A study in variants: a minibinder against an anti-sigma factor antagonist

The target is an anti-sigma factor antagonist from an unclassified member of the Spirochaetota.

Target sequence: MVMRMKVSSEKKEKYTLISVKGTLSIENISPFEALLNKTVEEKSHILIDLSELTFIDSSSLGIIVVYFTKSERNERNFALLNVNPDIMQMFRITGLDKRIKIFRDDREAEAALGLGS

Starting minibinder: MKEELKKEFDFKFAKNMFNVLKRYDDDFFKDYPGLEKLLIKEAKERIKFVNKEAREYLREKAKEYSPQAAKIVDEILEEVE

Computed backbone of the complex, before any changes:
């Protein structure tokens, strides 16, 4: 059985939370990229919850980097939450864990980045 | 799989790969060499099963687009030619 990919966003007081469930790959990345693009164009701080992400390919990692760099240029936070060990290894292999901030959960990210209510 | 359906899948892969490469600004992978390596490795594993016409489509589109895209596609294709 192939699990469906679902992406959603929730606008918080100081940032937008994007949540991804399932798999991200070259074949299904478009809805995720569209949401990233919209949120970056709004110049919102961005937290991405990856707790239900089970697989990611290099093309999808590249899209995350593209929007991370756009967010940096806008002087806005861009961070990842709840990255499981298998997905974390993908970030380590590519060196992305040294560039993009990764937090255990939303509370840690809010405290570190000053995005709490 | 019928020959025509396989051919459509091969061209869809080639088009998707080119669309991914179009998203990167010039010199993007200068700062992300590990990501470049992983992308090429994954593409090499898939490109082995892509017909010659679709591979040439990808080569031509990448060459028309940018030196960075052309370099990456040449590397992806080096072991299948």
């Amino acid at each position: 059985m192939v699990m469906r990919m679902k992406v959603s966003s929730e606008k918080k007081e100081k940032y937008t939370l994007i949540s991804v469930k399932g798999t991200l790959s070259i074949e299904n990345i478009s809805p995720f990229e569209a949401l990233l693009n919209k949120t970056v164009e709004e110049k919102s701080h961005i937290l991405i919850d990856l707790s239900e992400l089970t697989f990611i390919d290099s093309s999808s990692l590249g899209i995350i980097v593209v929007y991370f760099t756009k967010s940096e240029r806008n002087e806005r936070n861009f961070a990842l939450l709840n990255v499981n060990p298998d997905i974390m290894q993908m970030f380590r292999i590519t060196g992305l864990d040294k560039r993009i901030k990764i937090f255990r959960d939303d509370r840690e990210a809010e405290a570190a980045l000053g995005l709490g209510s | 799989m019928k020959e025509e359906l396989k051919k459509e899948f091969d061209f869809k892969f080639a088009k998707n790969m080119f669309n991914v490469l179009k998203r990167y600004d010039d010199d993007f992978f200068k700062d992300y060499p590990g990501l470049e390596k992983l992308l090429i490795k994954e593409a090499k594993e898939r490109i082995k099963f892509v017909n010659k016409e679709a591979r040439e489509y990808l080569r031509e589109k990448a060459k028309e687009y940018s030196p960075q895209a052309a370099k990456i596609v040449d590397e992806i294709l080096e072991e299948v030619e």

The structures and the effects on binding described here are all computed, at best reasonable guesses from a prediction model, and none has been measured.

1. Problem: In the binder's second helix, R46 forms a salt bridge with the target's E27. The first variant is R46K, which keeps the positive charge on a different side chain. How does it compare with the starting design?

Solution: The substitution is computed to be neutral, so the starting design remains the best design so far. K46 forms the same salt bridge with E27. Either positively charged residue probably satisfies this acidic spot.

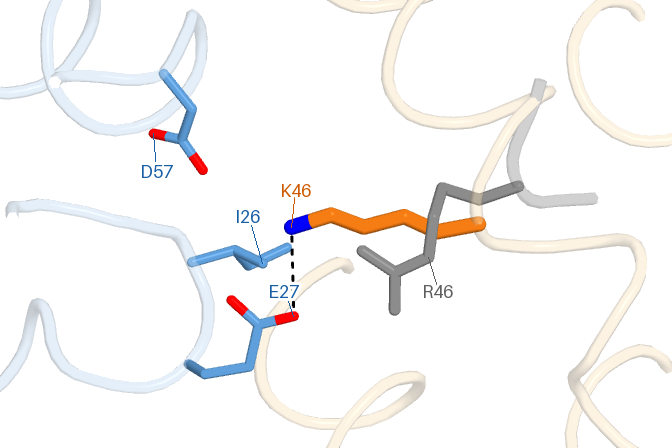
R46K near the target's I26, E27 and D57, with the old side chain in gray, the new one in orange and the target's residues in blue. In every panel, a dashed line is a polar contact in that particular model; the text counts only contacts that most of the models share.

2. Problem: Y24 lies in the loop after the binder's first helix and packs against the target's G62 and V66. The variant Y24F removes only the hydroxyl group. Does that matter?

Solution: It is expected to be a much stronger binder, and F24 is carried forward. The ring still packs on G62 and V66, so the contact list does not change. The tyrosine's hydroxyl had no recorded partner on the target, and a likely reason for the gain is that a fully nonpolar ring suits V66 better.

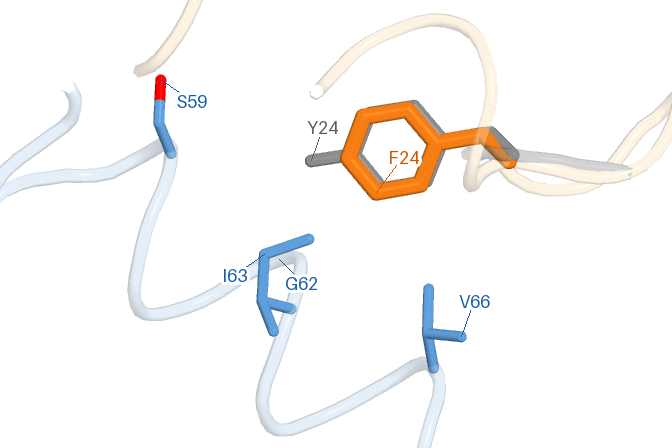
Y24F beside the target's S59, G62, I63 and V66.

3. Problem: D31, in the same loop, makes a hydrogen bond to the target's R99 through its backbone. The substitution D31E keeps the negative charge but lengthens the side chain. What should follow?

Solution: This one is computed to be strongly unfavorable, and D31 stays. E31 does form a salt bridge with R99, in place of the backbone hydrogen bond. Elsewhere, the binder's D25 loses its salt bridge with the target's R73, and F28 exchanges V66 for G62. The new charge pair looks attractive on paper, and the contacts do not really explain so large a drop.

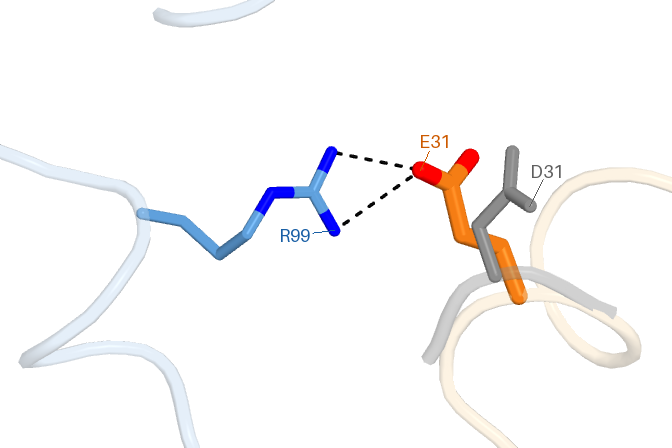
D31E next to the target's R99.

4. Problem: Position 24 is tested again, now from F24, which packs on the target's G62 and V66. The variant is F24H, a ring that is smaller and more polar. Is it an acceptable replacement?

Solution: The prediction is a far weaker binder, so F24 is kept. H24 still touches G62 and V66 and adds a hydrogen bond to the backbone of G62. Even so, V20 loses I26, D25 loses R73 and F28 loses V66. Histidine's polarity probably fits this nonpolar patch poorly, and one hydrogen bond does not appear to compensate.

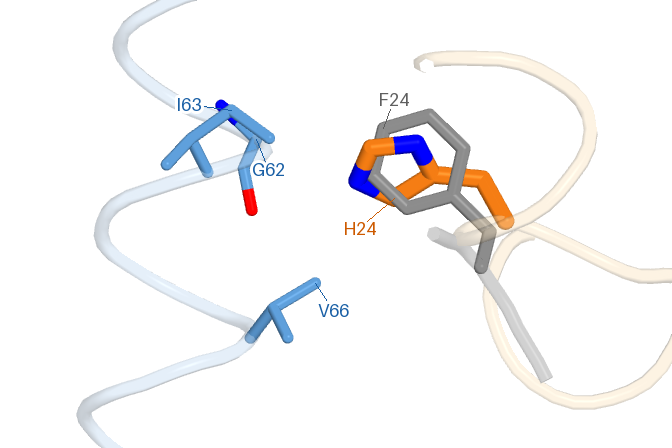
F24H at the target's G62, I63 and V66.

5. Problem: F28, further along the loop, packs on the target's V65 and V66. F28M swaps the aromatic ring for a flexible nonpolar chain. Is the ring essential?

Solution: Apparently not: the variant is computed to be about as good as the best design so far, which stays as it is. M28 packs on G62 and V65. Several neighbors shift too, with D31 gaining a salt bridge with R99 while D25 loses the one with R73. Since both side chains are nonpolar, either can plausibly cover this surface.

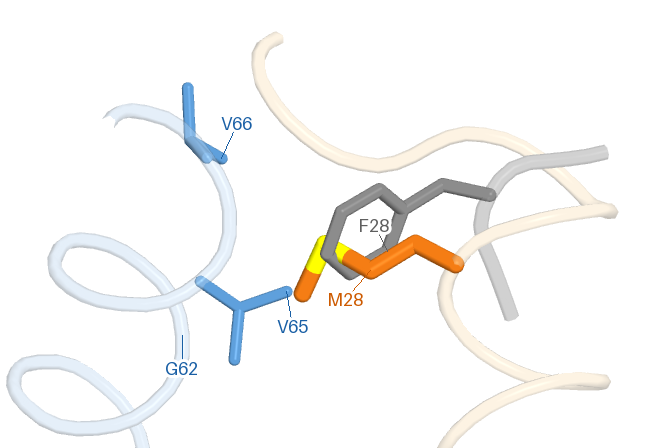
F28M against the target's G62, V65 and V66.

6. Problem: E42, in the second helix, sits close to the target's D57, a residue of like charge. It also hydrogen-bonds to S58, at both its side chain and its backbone, and packs on D57 and S58. E42Y removes the charge. Does relieving the repulsion help?

Solution: No. The variant is expected to be a much weaker binder, and E42 remains. Y42 packs on D57 and hydrogen-bonds to it, but every contact with S58 is gone. The likely cost is the loss of the paired hydrogen bonds to S58, which seem to outweigh the awkward charge.

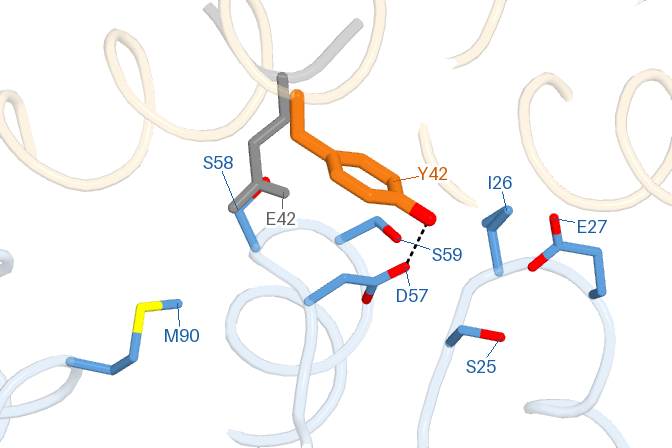
E42Y among the target's S25, I26, E27, D57, S58, S59 and M90.

7. Problem: V20, in the first helix, packs on the target's I26 and S59. The substitution V20N brings in a polar side chain that could bond with the serine. Is that a good exchange?

Solution: It is computed to be unfavorable, and V20 is retained. N20 does hydrogen-bond to S59 and still touches I26, but the binder's F13, N16 and M17 all lose their packing on I26. A polar amide is probably a poor companion for such a greasy residue.

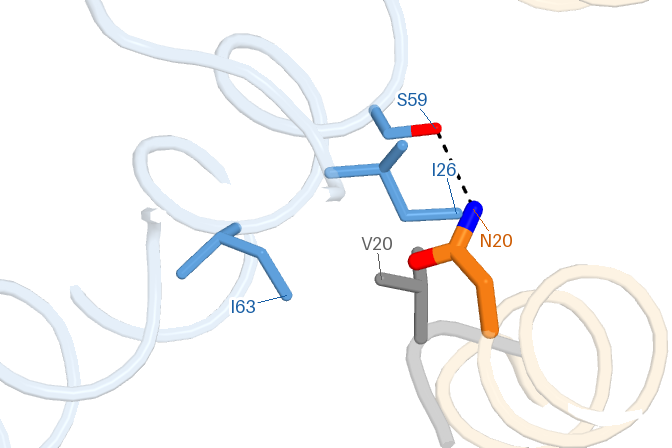
V20N near the target's I26, S59 and I63.

8. Problem: Three substitutions arrive together: Y32M, G34T and E42K. Y32 packs on the target's V65, L96 and R99 and hydrogen-bonds to R99; G34 only grazes T94; E42 holds S58 as before. What does the combination do?

Solution: The triple variant is expected to be a far weaker binder, and none of the three is kept. M32 reaches only V65, T34 gains packing on I93 and T94, and K42 has little more than a glancing contact with S58. The changes cannot be separated here, though losing the hydrogen bonds of E42 is a plausible contributor, in line with E42Y.

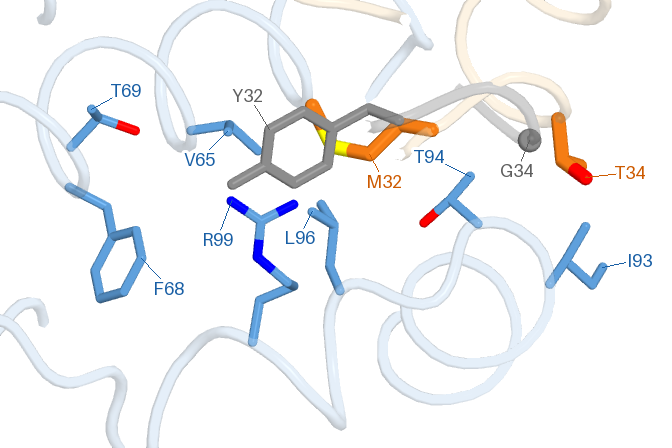
Y32M and G34T near the target's V65, F68, T69, I93, T94, L96 and R99.

9. Problem: Another trio is F13M, D25L and L38F. In the first helix, F13 packs on the target's I26; in the loop, D25 forms a salt bridge with R73; in the second helix, L38 packs on S58. Does more nonpolar surface pay off?

Solution: The combination is computed to be strongly unfavorable and is set aside. M13 packs on I26 and E27, and F38 spreads over S58, L61, M90 and T94, but L25 has no steady partner. R23 also loses E33, and F28 loses V65. The contacts do not show which substitution is responsible.

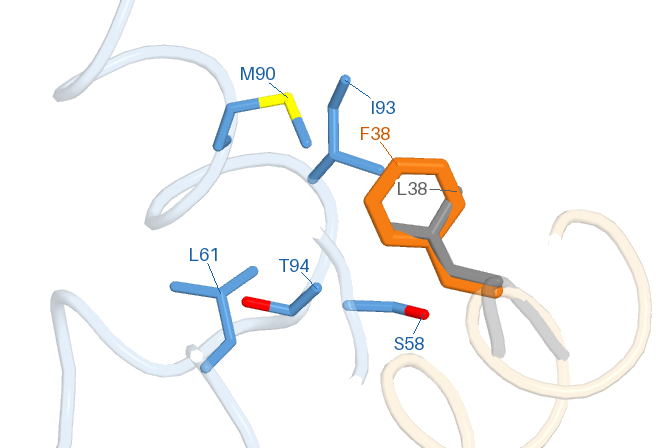
L38F among the target's S58, L61, M90, I93 and T94.

10. Problem: R46 and its salt bridge with the target's E27 come up again. R46F replaces the charge with an aromatic ring. Can the position do without its charge?

Solution: The variant is expected to bind much more weakly, so R46 stays. F46 finds no steady contact on the target, and the salt bridges from R23 to E33 and D25 to R73 are affected as well: R23 no longer packs on E33, and D25 loses its bridge. The simplest inference is that a ring without charge has nothing to offer E27.

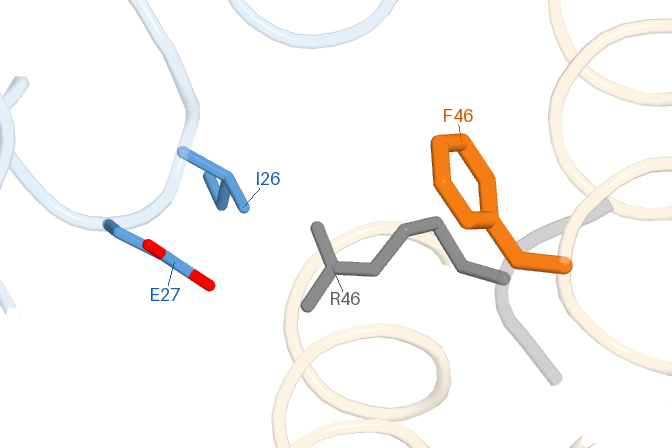
R46F beside the target's I26 and E27.

11. Problem: L39, in the second helix, makes only marginal contact with the target's S58 and S59. L39F offers a larger, aromatic side chain. Is there room for it?

Solution: It is computed to be favorable, and F39 joins the best design so far. The ring now packs on both S58 and S59, and F28 gains G62, although D25 gives up its salt bridge with R73. The extra size probably lets position 39 cover a surface that leucine hardly reached.

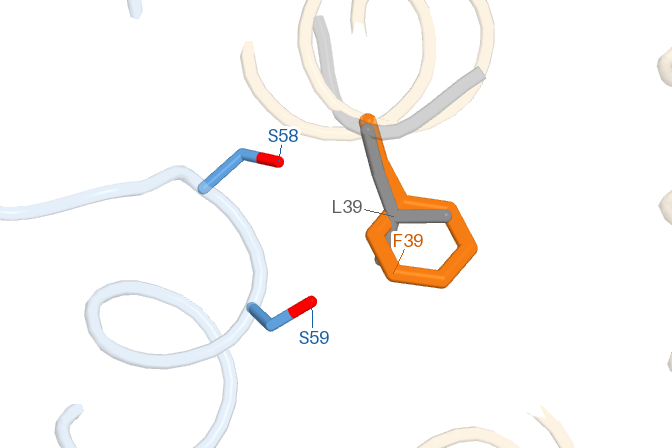
L39F over the target's S58 and S59.

12. Problem: R23, in the first helix, packs on the target's E33 and I63 and forms a salt bridge with E33. The variant R23K preserves the charge. Does the choice of basic residue count?

Solution: The two are predicted to be about equal, and R23 is left in place. K23 keeps both the salt bridge with E33 and the packing on I63. With the charge unchanged, a similar result is unsurprising.

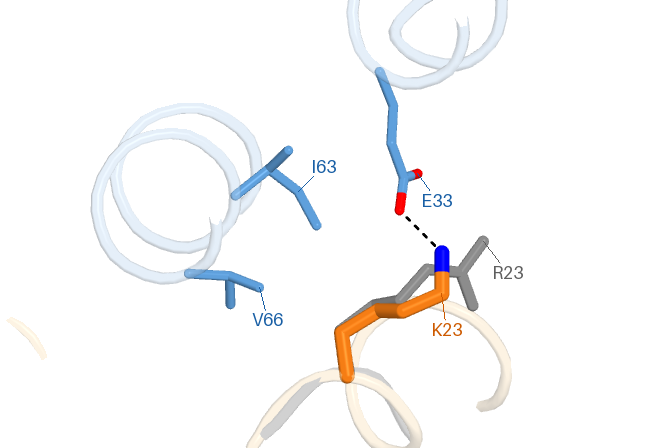
R23K near the target's E33, I63 and V66.

13. Problem: E42 still lies near the target's D57 while hydrogen-bonding to the side chain and backbone of S58. This time the substitution is E42F. Would pure packing serve better here?

Solution: The variant is computed to be strongly unfavorable, and E42 is kept. F42 packs on I26, D57, S58 and S59, which is broader contact than before, yet the hydrogen bonds to S58 vanish. Y32 also loses its hydrogen bond to R99. As with tyrosine, the nonpolar ring probably cannot replace what the glutamate's polar group provides.

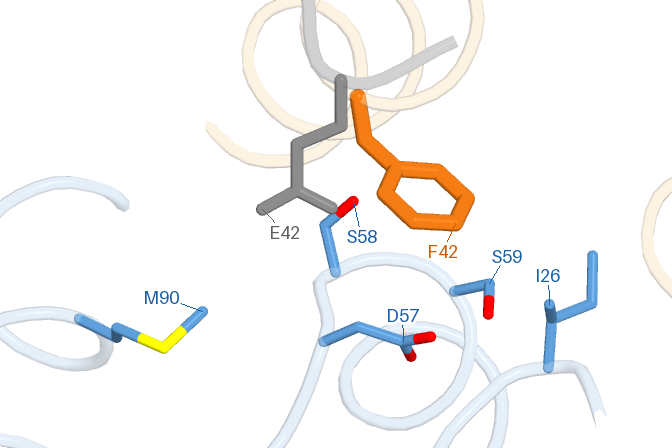
E42F among the target's I26, D57, S58, S59 and M90.

14. Problem: F39 packs on the target's S58 and S59. Two serines might seem to invite a polar partner, and F39E supplies one. Is it preferred?

Solution: Far from it: this is expected to be a much weaker binder, and F39 stays. E39 hydrogen-bonds to both serines and to the backbone of S59, so it is not short of contacts. The inference is that a charged group gives up nonpolar packing that these hydrogen bonds fail to repay.

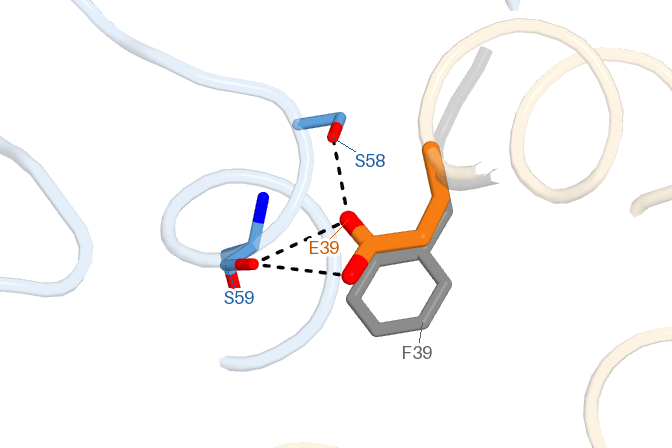
F39E at the target's S58 and S59.

15. Problem: V20R is combined with K44A and E79L. V20 packs on the target's I26 and S59, while K44, in the second helix, and E79, in the fourth, have no steady contact with the target. What is the result?

Solution: The combination is computed to be unfavorable, and the best design so far does not change. R20 packs on I26 and forms a salt bridge with E27, but N16 and M17 lose I26 and R23 loses its packing on E33. A44 and L79 touch nothing on the target. The large charged side chain at 20 is a reasonable suspect, though the trio does not isolate it.

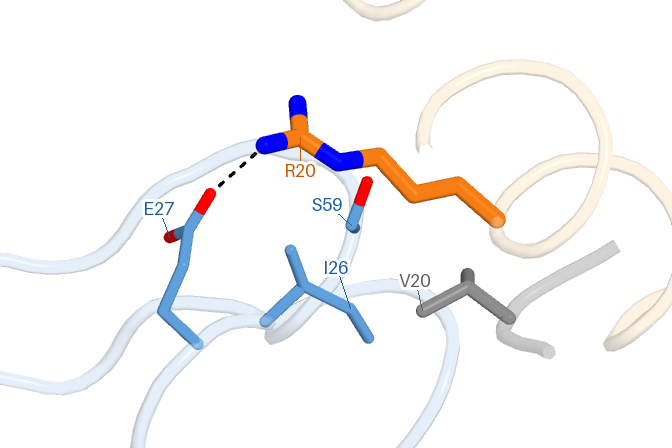
V20R near the target's I26, E27 and S59.

16. Problem: L35, near the start of the second helix, packs on the target's S58, L61 and T94. L35Y is bulkier and carries a hydroxyl. Can the site take it?

Solution: It can, with no clear gain or loss predicted, so L35 is kept. Y35 packs on S58, L61 and G62 and hydrogen-bonds to the backbone of S58. Meanwhile D25 regains R73, but Y32 loses its hydrogen bond to R99. The aromatic ring probably preserves enough nonpolar contact to stand in for leucine.

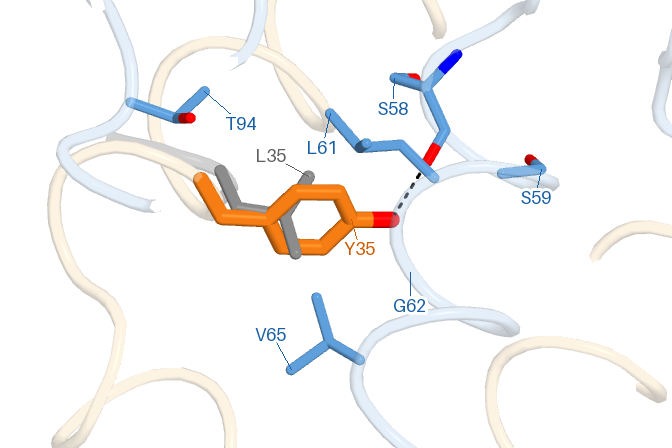
L35Y among the target's S58, S59, L61, G62, V65 and T94.

17. Problem: R23 has its salt bridge with the target's E33 and packs on E33 and I63. R23L discards the charge altogether. How much is that salt bridge worth?

Solution: Very little, by this prediction: the variant comes out level with the best design so far, which keeps R23. L23 still packs on E33 and I63. Nonpolar contact with I63 may make up for the missing charge pair.

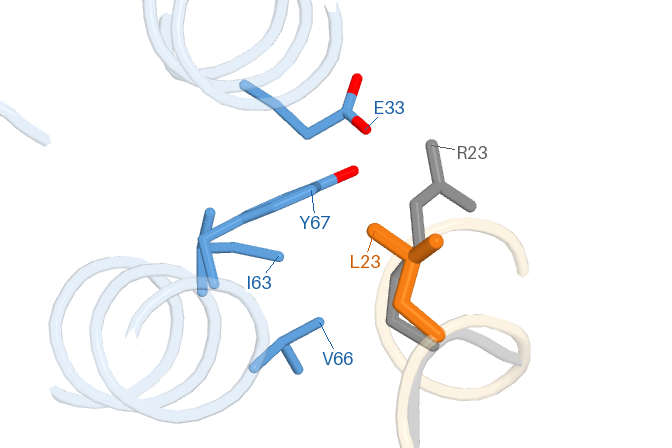
R23L near the target's E33, I63, V66 and Y67.

18. Problem: N16L, Y32N and K71E are made together. N16, in the first helix, packs on the target's I26; Y32, in the loop, packs on V65, L96 and R99 and hydrogen-bonds to R99; K71, in the fourth helix, has no steady contact. Does the set improve matters?

Solution: It is expected to be a stronger binder, and all three substitutions are carried forward. L16 packs on I26 and E27, N32 keeps only the hydrogen bond to R99, and E71 still touches nothing on the target. D25 regains its salt bridge with R73, while L35 loses T94. Leucine's nonpolar match to I26 may contribute, but the credit cannot be divided.

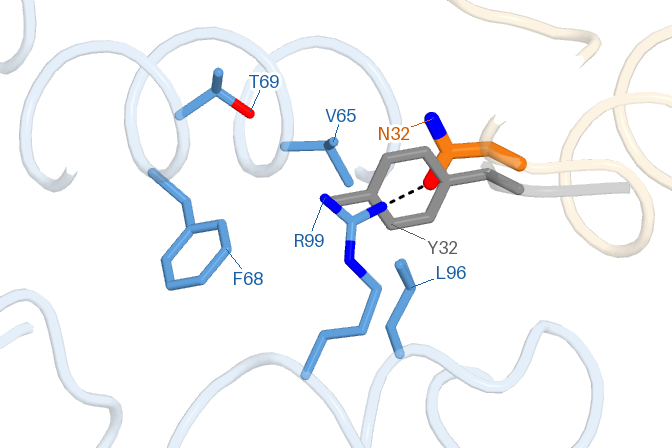
Y32N near the target's V65, F68, T69, L96 and R99.

19. Problem: L35 now packs on the target's S58 and L61. L35S cuts it down to a small polar side chain. Does the position tolerate this?

Solution: The variant is computed to be strongly unfavorable, and L35 stays. The model does not place it reliably against the target, so there are no new contacts to read. Serine is probably too small and too polar to replace leucine's packing on L61.

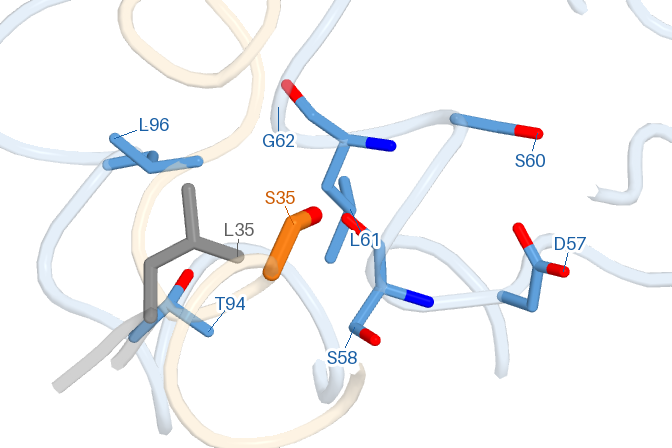
L35S, laid onto the earlier design's pose, near the target's D57, S58, S60, L61, G62, T94 and L96.

The best design overall carries Y24F, L39F, N16L, Y32N and K71E, and is expected to be a much stronger binder than the starting design.

Final design: MKEELKKEFDFKFAKLMFNVLKRFDDDFFKDNPGLEKLFIKEAKERIKFVNKEAREYLREKAKEYSPQAAEIVDEILEEVE

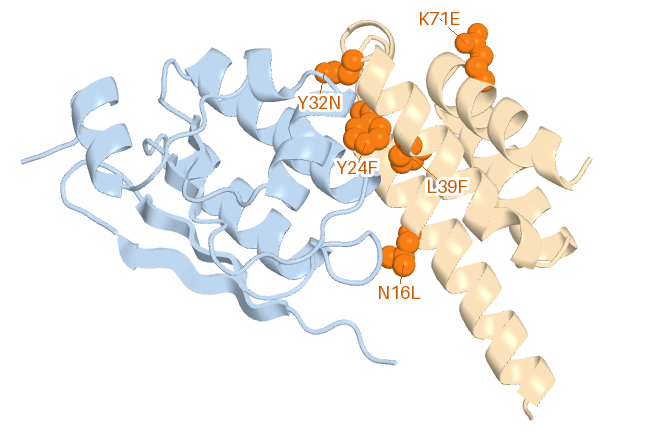
The whole final complex, with the target in pale blue, the binder in pale orange, and the side chains that differ from the start as orange spheres.

What does this target want from a binder? The predictions favor nonpolar side chains over its nonpolar surface. Position 24 calls for phenylalanine against G62 and V66, with tyrosine weaker and histidine weaker still. Position 28 accepts phenylalanine or methionine, and position 35 accepts leucine or tyrosine but not serine. At position 39, phenylalanine beats leucine over S58 and S59, and glutamate is to be avoided. Position 20 is best left as valine beside I26: asparagine is unfavorable there, and arginine did poorly in a combination. Leucine at 16 looks promising for the same residue, but it was only tested alongside other substitutions, as was asparagine at 32.

Polar groups matter at particular places. Position 46 needs a positive charge, arginine or lysine, for E27. Position 42 favors glutamate, whose hydrogen bonds to S58 seem to outweigh the nearby D57; tyrosine and phenylalanine both fail there, and lysine appeared only in a losing combination. Position 31 should stay aspartate, for reasons the contacts leave unclear. Position 23 is permissive, since arginine, lysine and leucine come out alike. The salt bridge from D25 to R73 comes and goes among designs of similar predicted strength, so it is a poor guide by itself. The broader lesson is that an added hydrogen bond or salt bridge is not automatically a gain: several variants here acquire one and are still predicted to bind more weakly.